The target is E3J38_07590, a small UPF0235 family protein from a candidate division TA06 bacterium. The site combines a long loop at its C-terminal end with parts of the neighbouring strands and the end of a helix.

Target sequence: MKKIRVRIKPRALKDEIVGYDSEGVLVVRVSAPPAKGKANRRLIELLAKASGVPKKSIKIISGASSRQKLLTVPDDACLPSRKSETK

The binder is a nanobody, with this starting sequence: QVQLVESGGGLVQAGGSLRLSCTASGRTDEINNMAWFRQAPGKEREFLATVSRSGKYTYYMDSVKGRFTISRDKGKNTVYLQMDSLKPEDTAVYYCTANVDWSTGKTYWGQGTQVTVSS

Residues are numbered sequentially along each chain, without an antibody numbering scheme. All structures and outcomes here are computed predictions, untested by experiment.

At the start, the binder's CDR2 loop sits against the target's Gly52, Asp76 and Cys78, while CDR3 reaches target Lys2, Lys3 and Arg82. Each variant is made from the running best, initially the starting design, and compared with it. Edits carry forward only when the variant does better.

## Trimming CDR2

What happens with Thr50 to Ser and Tyr57 to Phe? The modelled interface deteriorates. In the starting binder, Thr50 rests against the target's Cys78, and Tyr57 lies on target Gly52 and Asp76. The edits remove a methyl group and a hydroxyl, respectively, and the variant cannot be placed reliably on the target. Either loss could be responsible.

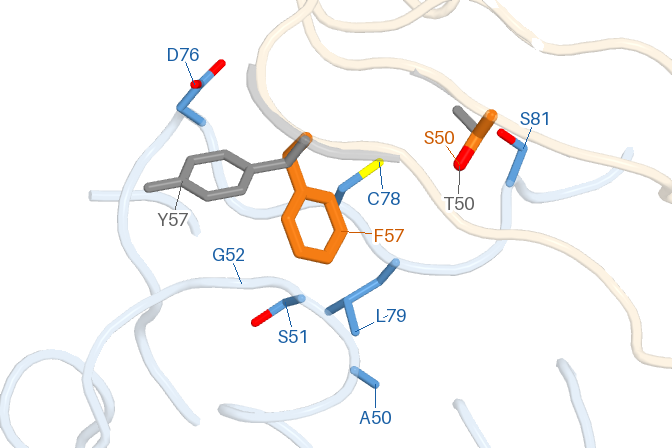
Tyr57 to Phe and Thr50 to Ser, overlaid on the earlier pose, with old side chains gray, new ones orange and target residues, including Gly52, Asp76 and Cys78, blue. Only one of the repeated predictions is pictured each time, with dashes for its possible hydrogen bonds; the text counts only contacts that most of the models share.

## A charge in CDR1

Does Glu30 to Ile make a difference? Computed binding stays about the same, and the edit is not kept. Neither the acidic side chain nor its hydrophobic replacement makes lasting contact with the target, which probably explains why such different chemistry matters so little.

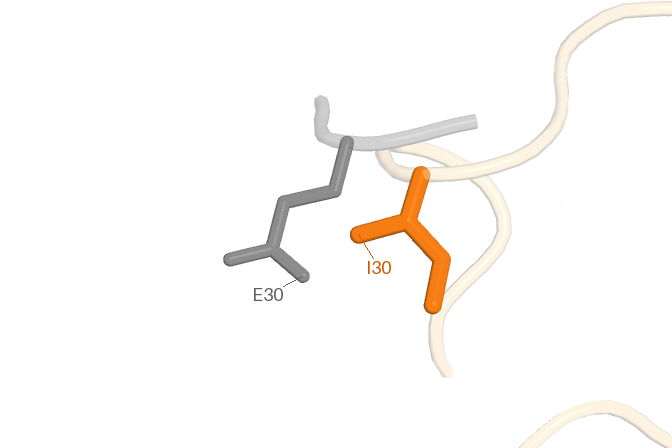
Glu30 to Ile, with no target residue near enough to draw.

## A hydroxyl in CDR3

How does Thr104 to Val fare? Computed binding goes down. The binder's Thr104 makes a backbone hydrogen bond with the target's Arg82, whereas the valine variant has no dependable pose. Valine has nearly the same shape, with a methyl in place of the hydroxyl, so the hydroxyl may help hold this part of CDR3 in position.

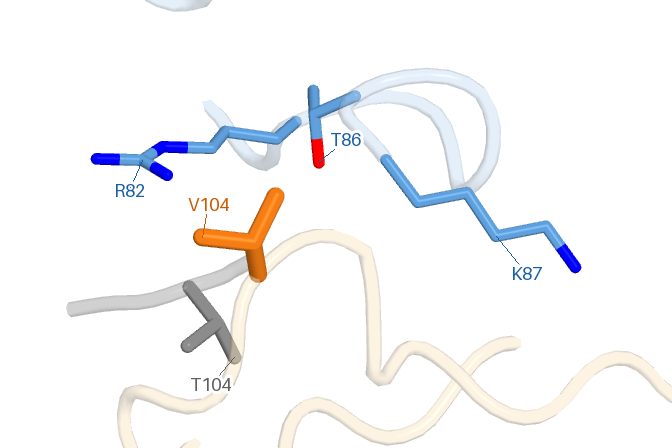
Thr104 to Val, overlaid on the earlier pose beside target Arg82, Thr86 and Lys87.

## A larger ring at 57

What does Tyr57 to Trp do? It makes the modelled interface deteriorate. The binder's tyrosine lies against target Gly52 and Asp76, but with tryptophan the whole placement becomes uncertain. The larger ring may fit this surface poorly, though there are no trustworthy new contacts to confirm that.

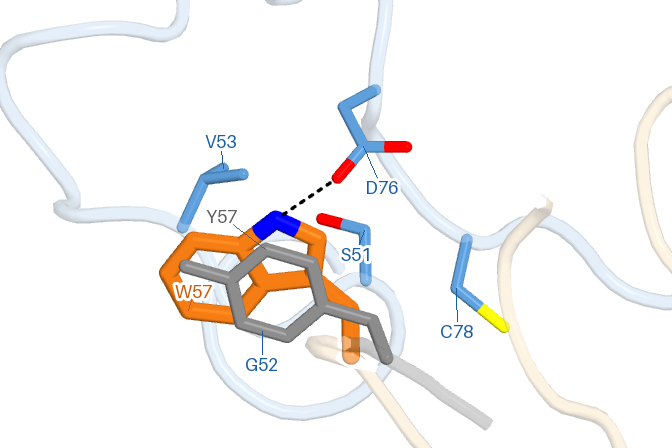
Tyr57 to Trp near target Gly52, Asp76 and Cys78.

## A smaller ring at 102

What about Trp102 to Phe? Predicted binding goes down. The binder's Trp102 leans on the target's Lys2 and hydrogen bonds to the backbone of target Lys3. Phenylalanine has less surface and no ring NH to donate that bond, which could explain why the variant finds no clear position on the target.

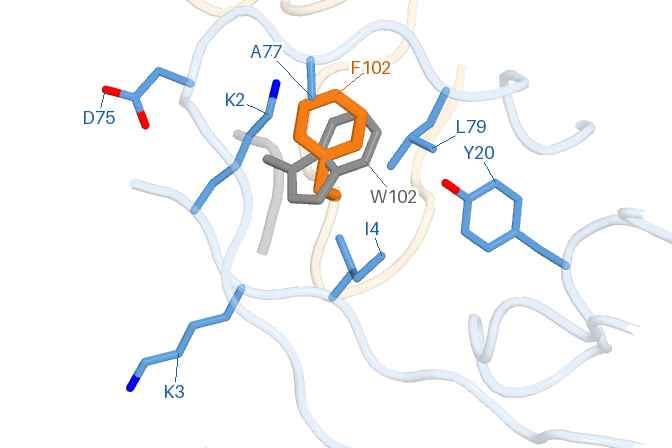
Trp102 to Phe beside target Lys2, Lys3, Ile4 and Leu79.

## An edit in each loop

How do Asn33 to Leu, Tyr57 to Val and Gly105 to Ser fare together? The modelled interface deteriorates. Beforehand, the binder's Asn33 brushes target Ala77, Cys78 and Leu79, and its Gly105 just reaches target Arg82. Valine may be too short to replace the tyrosine over target Gly52 and Asp76, but the new pose is uncertain and the edits cannot be separated.

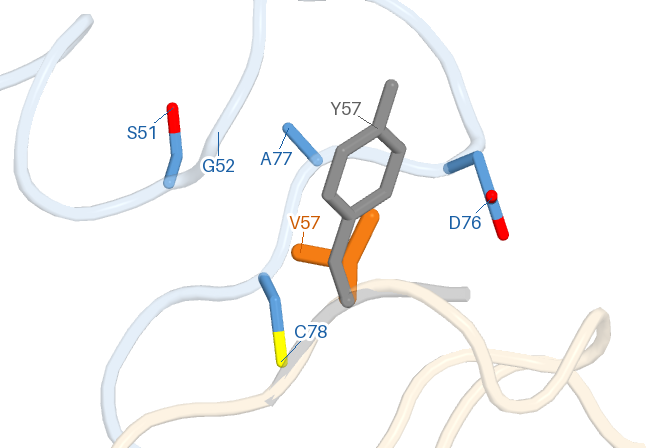
Tyr57 to Val, overlaid on the earlier pose near target Gly52, Asp76 and Cys78.

## An aromatic in CDR1

What follows from Asn33 to Phe alone? Computed binding falls. The binder's small, polar asparagine only grazes the target from Ala77 to Leu79, and phenylalanine leaves the complex without a reliable arrangement. A light contact need not mean there is room for a ring, or the asparagine may help shape its own loop.

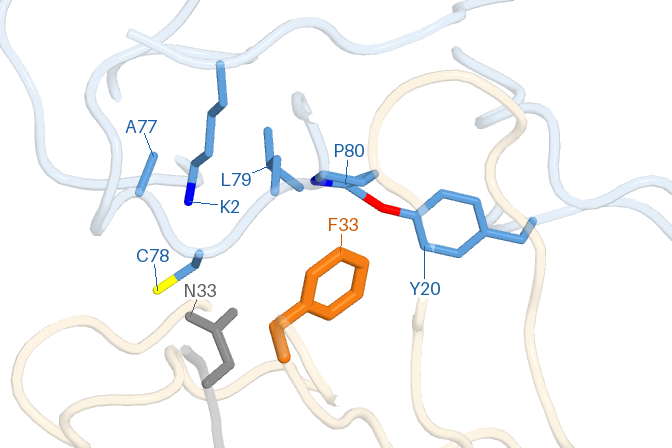
Asn33 to Phe near target Ala77, Cys78 and Leu79.

## Neighbouring acids in CDR3

What is the effect of Thr104 to Asp with Gly105 to Asp? The modelled interface deteriorates, so the starting design remains the running best. Both original residues meet the target's Arg82, the threonine through a backbone hydrogen bond and the glycine only lightly. Acids can pair with arginine, but no convincing pose emerges. Adjacent negative charges, or the loss of glycine's flexibility, may disturb the loop.

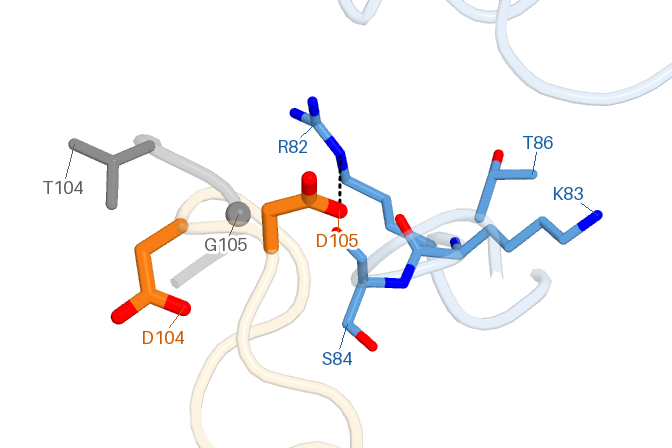
Thr104 to Asp and Gly105 to Asp near target Arg82, Lys83 and Ser84.

## A methyl group at 107

Does Thr107 to Ser change anything? The modelled interface improves, and this variant becomes the running best. The binder's threonine only skims target Arg82 and Ser84, while serine forms backbone hydrogen bonds with target Thr86. The binder's Trp102 also gains contact with target Ile4. Removing the methyl branch plausibly lets CDR3 lie closer to the target's tail.

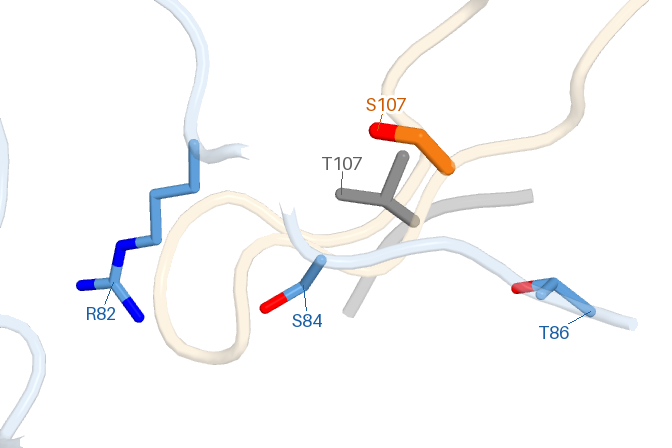
Thr107 to Ser beside target Arg82, Ser84 and Thr86.

## Smaller side chains across the loops

Where do Asp29 to Ser, Tyr59 to Leu and Ser103 to Ala lead? Computed binding goes up, and all three edits carry forward. Like the tyrosine, the binder's Leu59 touches target Ala50, Cys78 and Pro80, and it adds target Leu79. A branched aliphatic side chain seems well matched to this nonpolar patch.

Binder position 29 has no stable contact either way, and Ala103 gives up the serine's backbone hydrogen bond to target Arg82. The target's Cys78 gains packing from binder Tyr57 and loses it from binder Ser52. Leucine is a plausible contributor, but this variant does not isolate it.

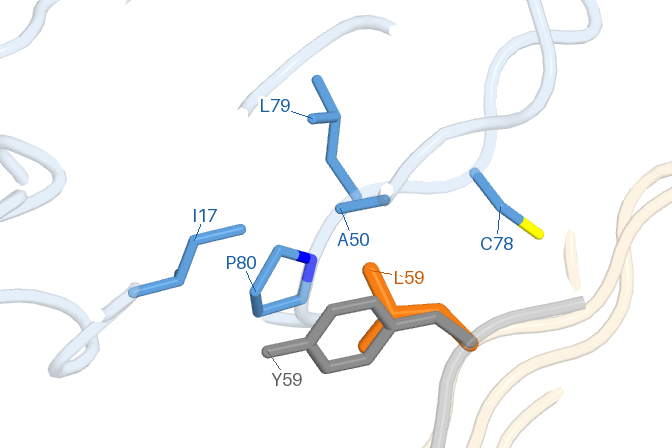
Tyr59 to Leu among target Ala50, Cys78, Leu79 and Pro80.

## Positions 54, 57 and 107

What comes of Ser54 to Gly, Tyr57 to Ala and Ser107 to Asn? Predicted binding drops steeply. In the running best, Ser54 hydrogen bonds to the target's Asp76, Tyr57 covers target Gly52, Asp76 and Cys78, and Ser107 now only brushes target Ser84 and Thr86. The variant has no settled pose. Stripping the side chains around the target's Asp76 is a likely cause, although the asparagine may contribute.

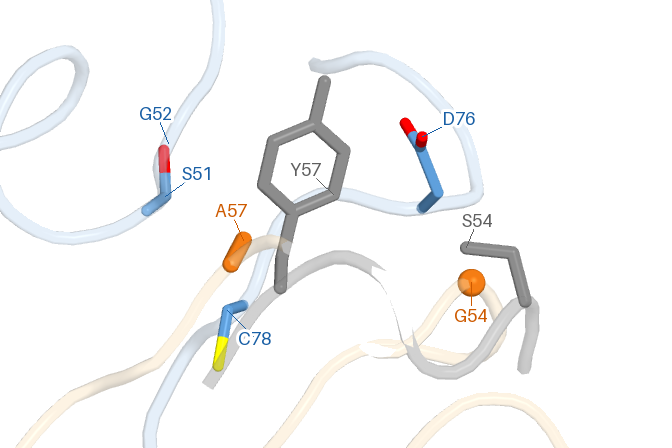
Tyr57 to Ala and Ser54 to Gly near target Gly52, Asp76 and Cys78.

## An acid at 99

Does Asn99 to Glu matter? The modelled interface improves, and Glu99 joins the running best. Neither residue touches the target consistently. Elsewhere, the binder's Trp102 gains packing against target Arg82, while hydrogen bonds disappear between binder Asn33 and target Ser81, and from binder Ser52 and Arg53 to target Asp76. These contacts do not readily explain the gain.

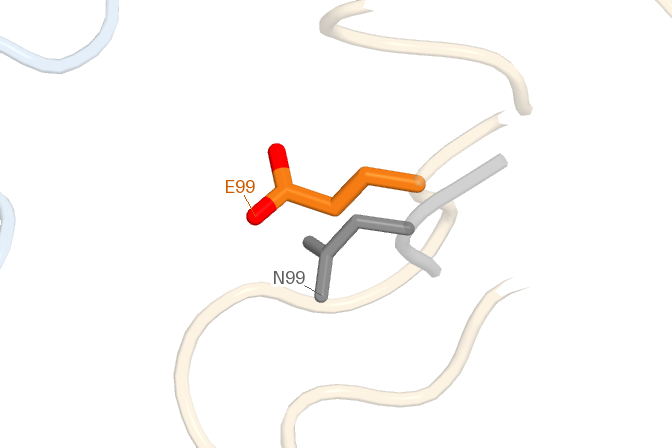
Asn99 to Glu, with no target residue close enough to show.

## Proline at 33, tyrosine at 59

How does Asn33 to Pro fare alongside Leu59 to Tyr? The modelled interface deteriorates sharply. The restored tyrosine touches the same target residues as leucine, while proline loses the asparagine's faint contacts with target Lys2, Ala77 and Cys78.

The binder's Asn32 and Trp109 gain hydrogen bonds to the target backbone at Asp75 and Ser84, respectively, and its Trp102 stops packing against target Arg82. Proline restricts the backbone and may reshape CDR1, but neither edit can be blamed alone.

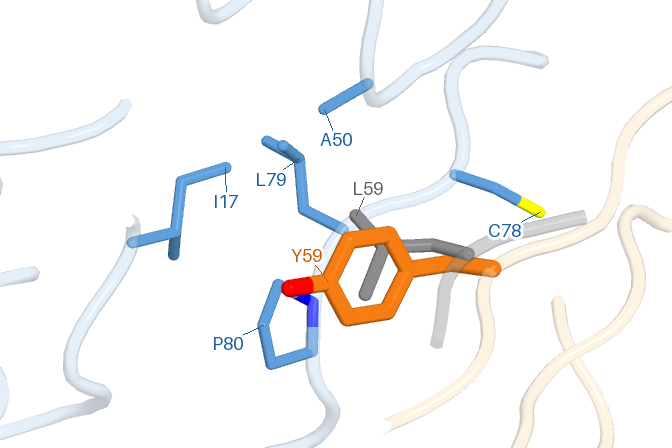
Leu59 to Tyr among target Ala50, Cys78, Leu79 and Pro80.

## Tryptophan in a new background

What does Tyr57 to Trp do in the current running best? Computed binding goes down by a large margin. Tryptophan keeps the tyrosine's contacts with target Gly52 and Asp76, and adds packing against target Cys78 and a hydrogen bond to that aspartate. The contacts do not account for the loss, but tryptophan has now fared poorly in both backgrounds, suggesting that its bulk carries a cost.

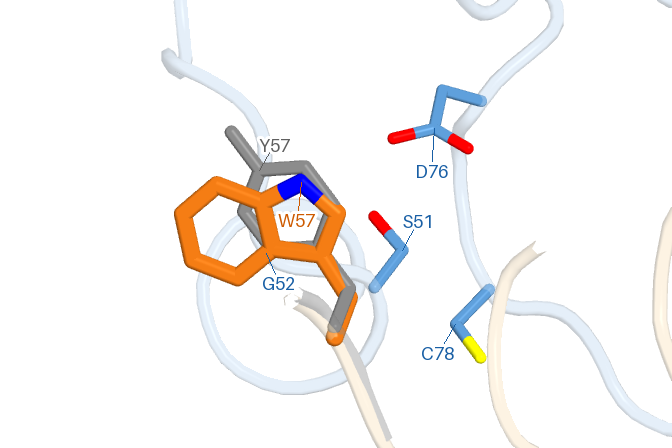
Tyr57 to Trp beside target Ser51, Gly52, Asp76 and Cys78.

## Aliphatic side chains

What happens with Ser52 to Ala, Leu59 to Ile and Ser107 to Ile? The modelled interface deteriorates. The binder's Ala52 sits more firmly against target Cys78 than serine does, but its Ile59 no longer reaches target Ala50. Its Ile107 trades a backbone hydrogen bond with target Thr86 for glancing contacts with target Ser81, Lys83 and Ser84. Isoleucine, like threonine, branches next to the backbone, which may be unhelpful at 107, though the combined edits leave that open.

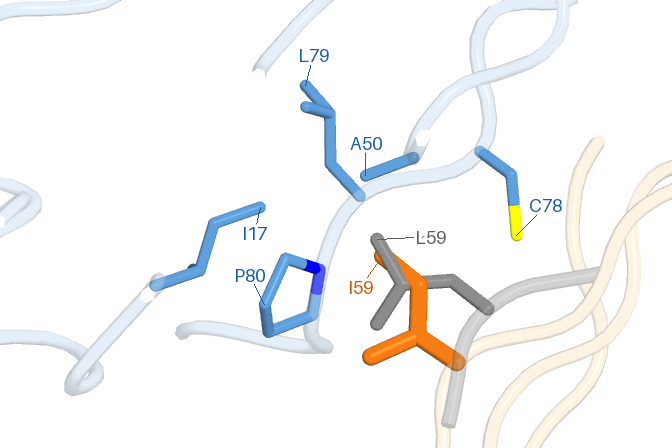
Leu59 to Ile near target Ala50, Cys78, Leu79 and Pro80.

## Close relatives in CDR2

How do Ser54 to Thr and Tyr57 to Phe compare with the running best? Predicted binding goes down. The binder's Phe57 still lies on target Gly52 and Asp76, but its Thr54 loses the serine's hydrogen bond to that aspartate. The extra methyl may turn threonine's hydroxyl away, and the missing tyrosine hydroxyl could matter too.

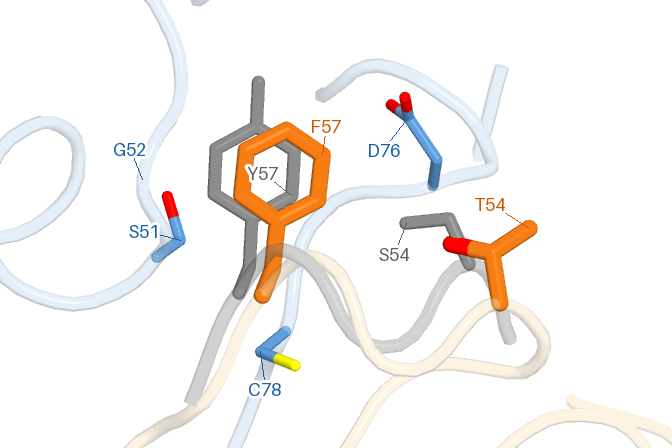
Tyr57 to Phe and Ser54 to Thr beside target Gly52, Asp76 and Cys78.

## Size and charge together

What is the result of Ser52 to Tyr, Thr104 to Glu and Lys106 to Gly? The modelled interface deteriorates severely. These binder residues make only light contacts beforehand: Ser52 with target Asp76 and Cys78, Thr104 with target Arg82, and Lys106 with target Thr86. Afterwards the binder cannot be positioned with confidence. Tyrosine may crowd CDR2, or the other edits may unsettle CDR3.

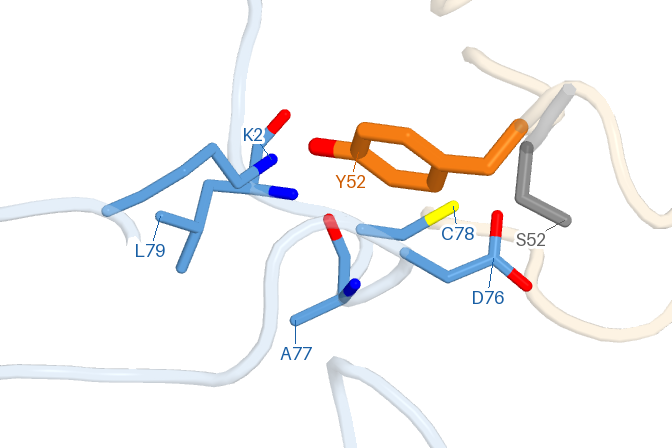
Ser52 to Tyr, overlaid on the earlier pose near target Asp76, Ala77 and Cys78.

## Opposite charges in CDR2

What do Ser52 to Asp and Tyr57 to Lys do together? Computed binding goes up, and both edits are kept. Where tyrosine simply rests on target Gly52 and Asp76, the binder's Lys57 hydrogen bonds to their backbones and forms a salt bridge with the aspartate. It also packs against target Gly52 and Cys78. A slender chain with a positive tip seems to suit this surface.

The binder's Asp52 only grazes target Cys78, and its Thr50 stops packing against that residue. The new contacts point to lysine, but the gain belongs to the pair.

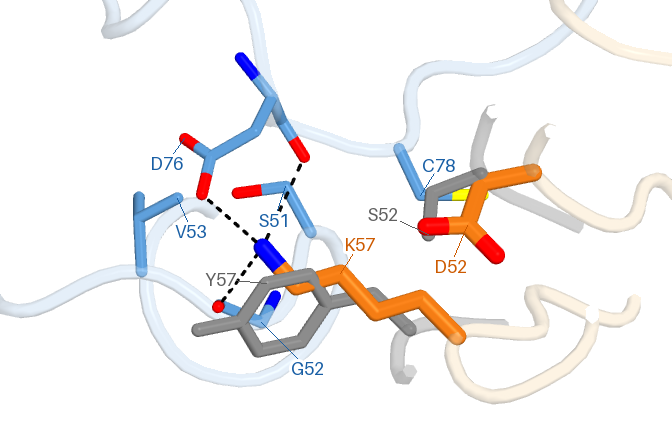
Tyr57 to Lys and Ser52 to Asp near target Gly52, Asp76 and Cys78.

## What this target wants

That variant is the overall best, with a confidently modelled interface and predicted binding far above the start. It carries Asp29 to Ser, Ser52 to Asp, Tyr57 to Lys, Tyr59 to Leu, Asn99 to Glu, Ser103 to Ala and Thr107 to Ser.

Its sequence: QVQLVESGGGLVQAGGSLRLSCTASGRTSEINNMAWFRQAPGKEREFLATVDRSGKKTLYMDSVKGRFTISRDKGKNTVYLQMDSLKPEDTAVYYCTAEVDWATGKSYWGQGTQVTVSS

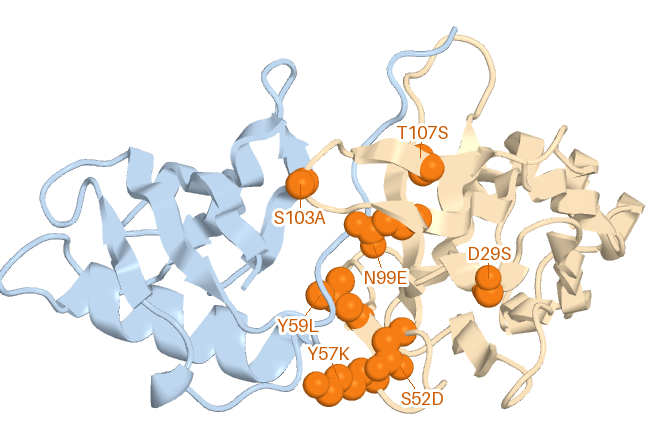
The whole final complex, with the target pale blue, the binder pale orange and side chains that differ from the start as orange spheres.

In CDR2, the predictions favor lysine at 57, facing the target's Asp76, and leucine at 59, on the nonpolar patch of target Ala50, Cys78, Leu79 and Pro80. Both arrive with other edits, so their individual value is inferred. In CDR3, they favor tryptophan at 102, which spans target Lys2, Ile4, Leu79 and Arg82 and hydrogen bonds to the backbone of target Lys3. The binder's Ser107 and Glu99 each help as single edits, although neither is among the final design's main contacts.

The unedited framework carries part of the interface too. The binder's Phe37 and Phe47 cover the target around Pro80 and Ser81, and its Met61 and Trp109 meet target Val18 and Ser84. Its Glu44 and Asp62 form salt bridges with target Lys83 and Lys14. Like charges remain close between binder Arg45 and target Lys87, and between binder Asp62 and target Glu16.

On the binder, the predictions argue most directly against tryptophan at 57, phenylalanine at 33 or 102, and valine at 104. With less certainty, since the evidence comes from combined edits, they favor keeping Ser54, a compact side chain at 52, and no acid at 104 or 105.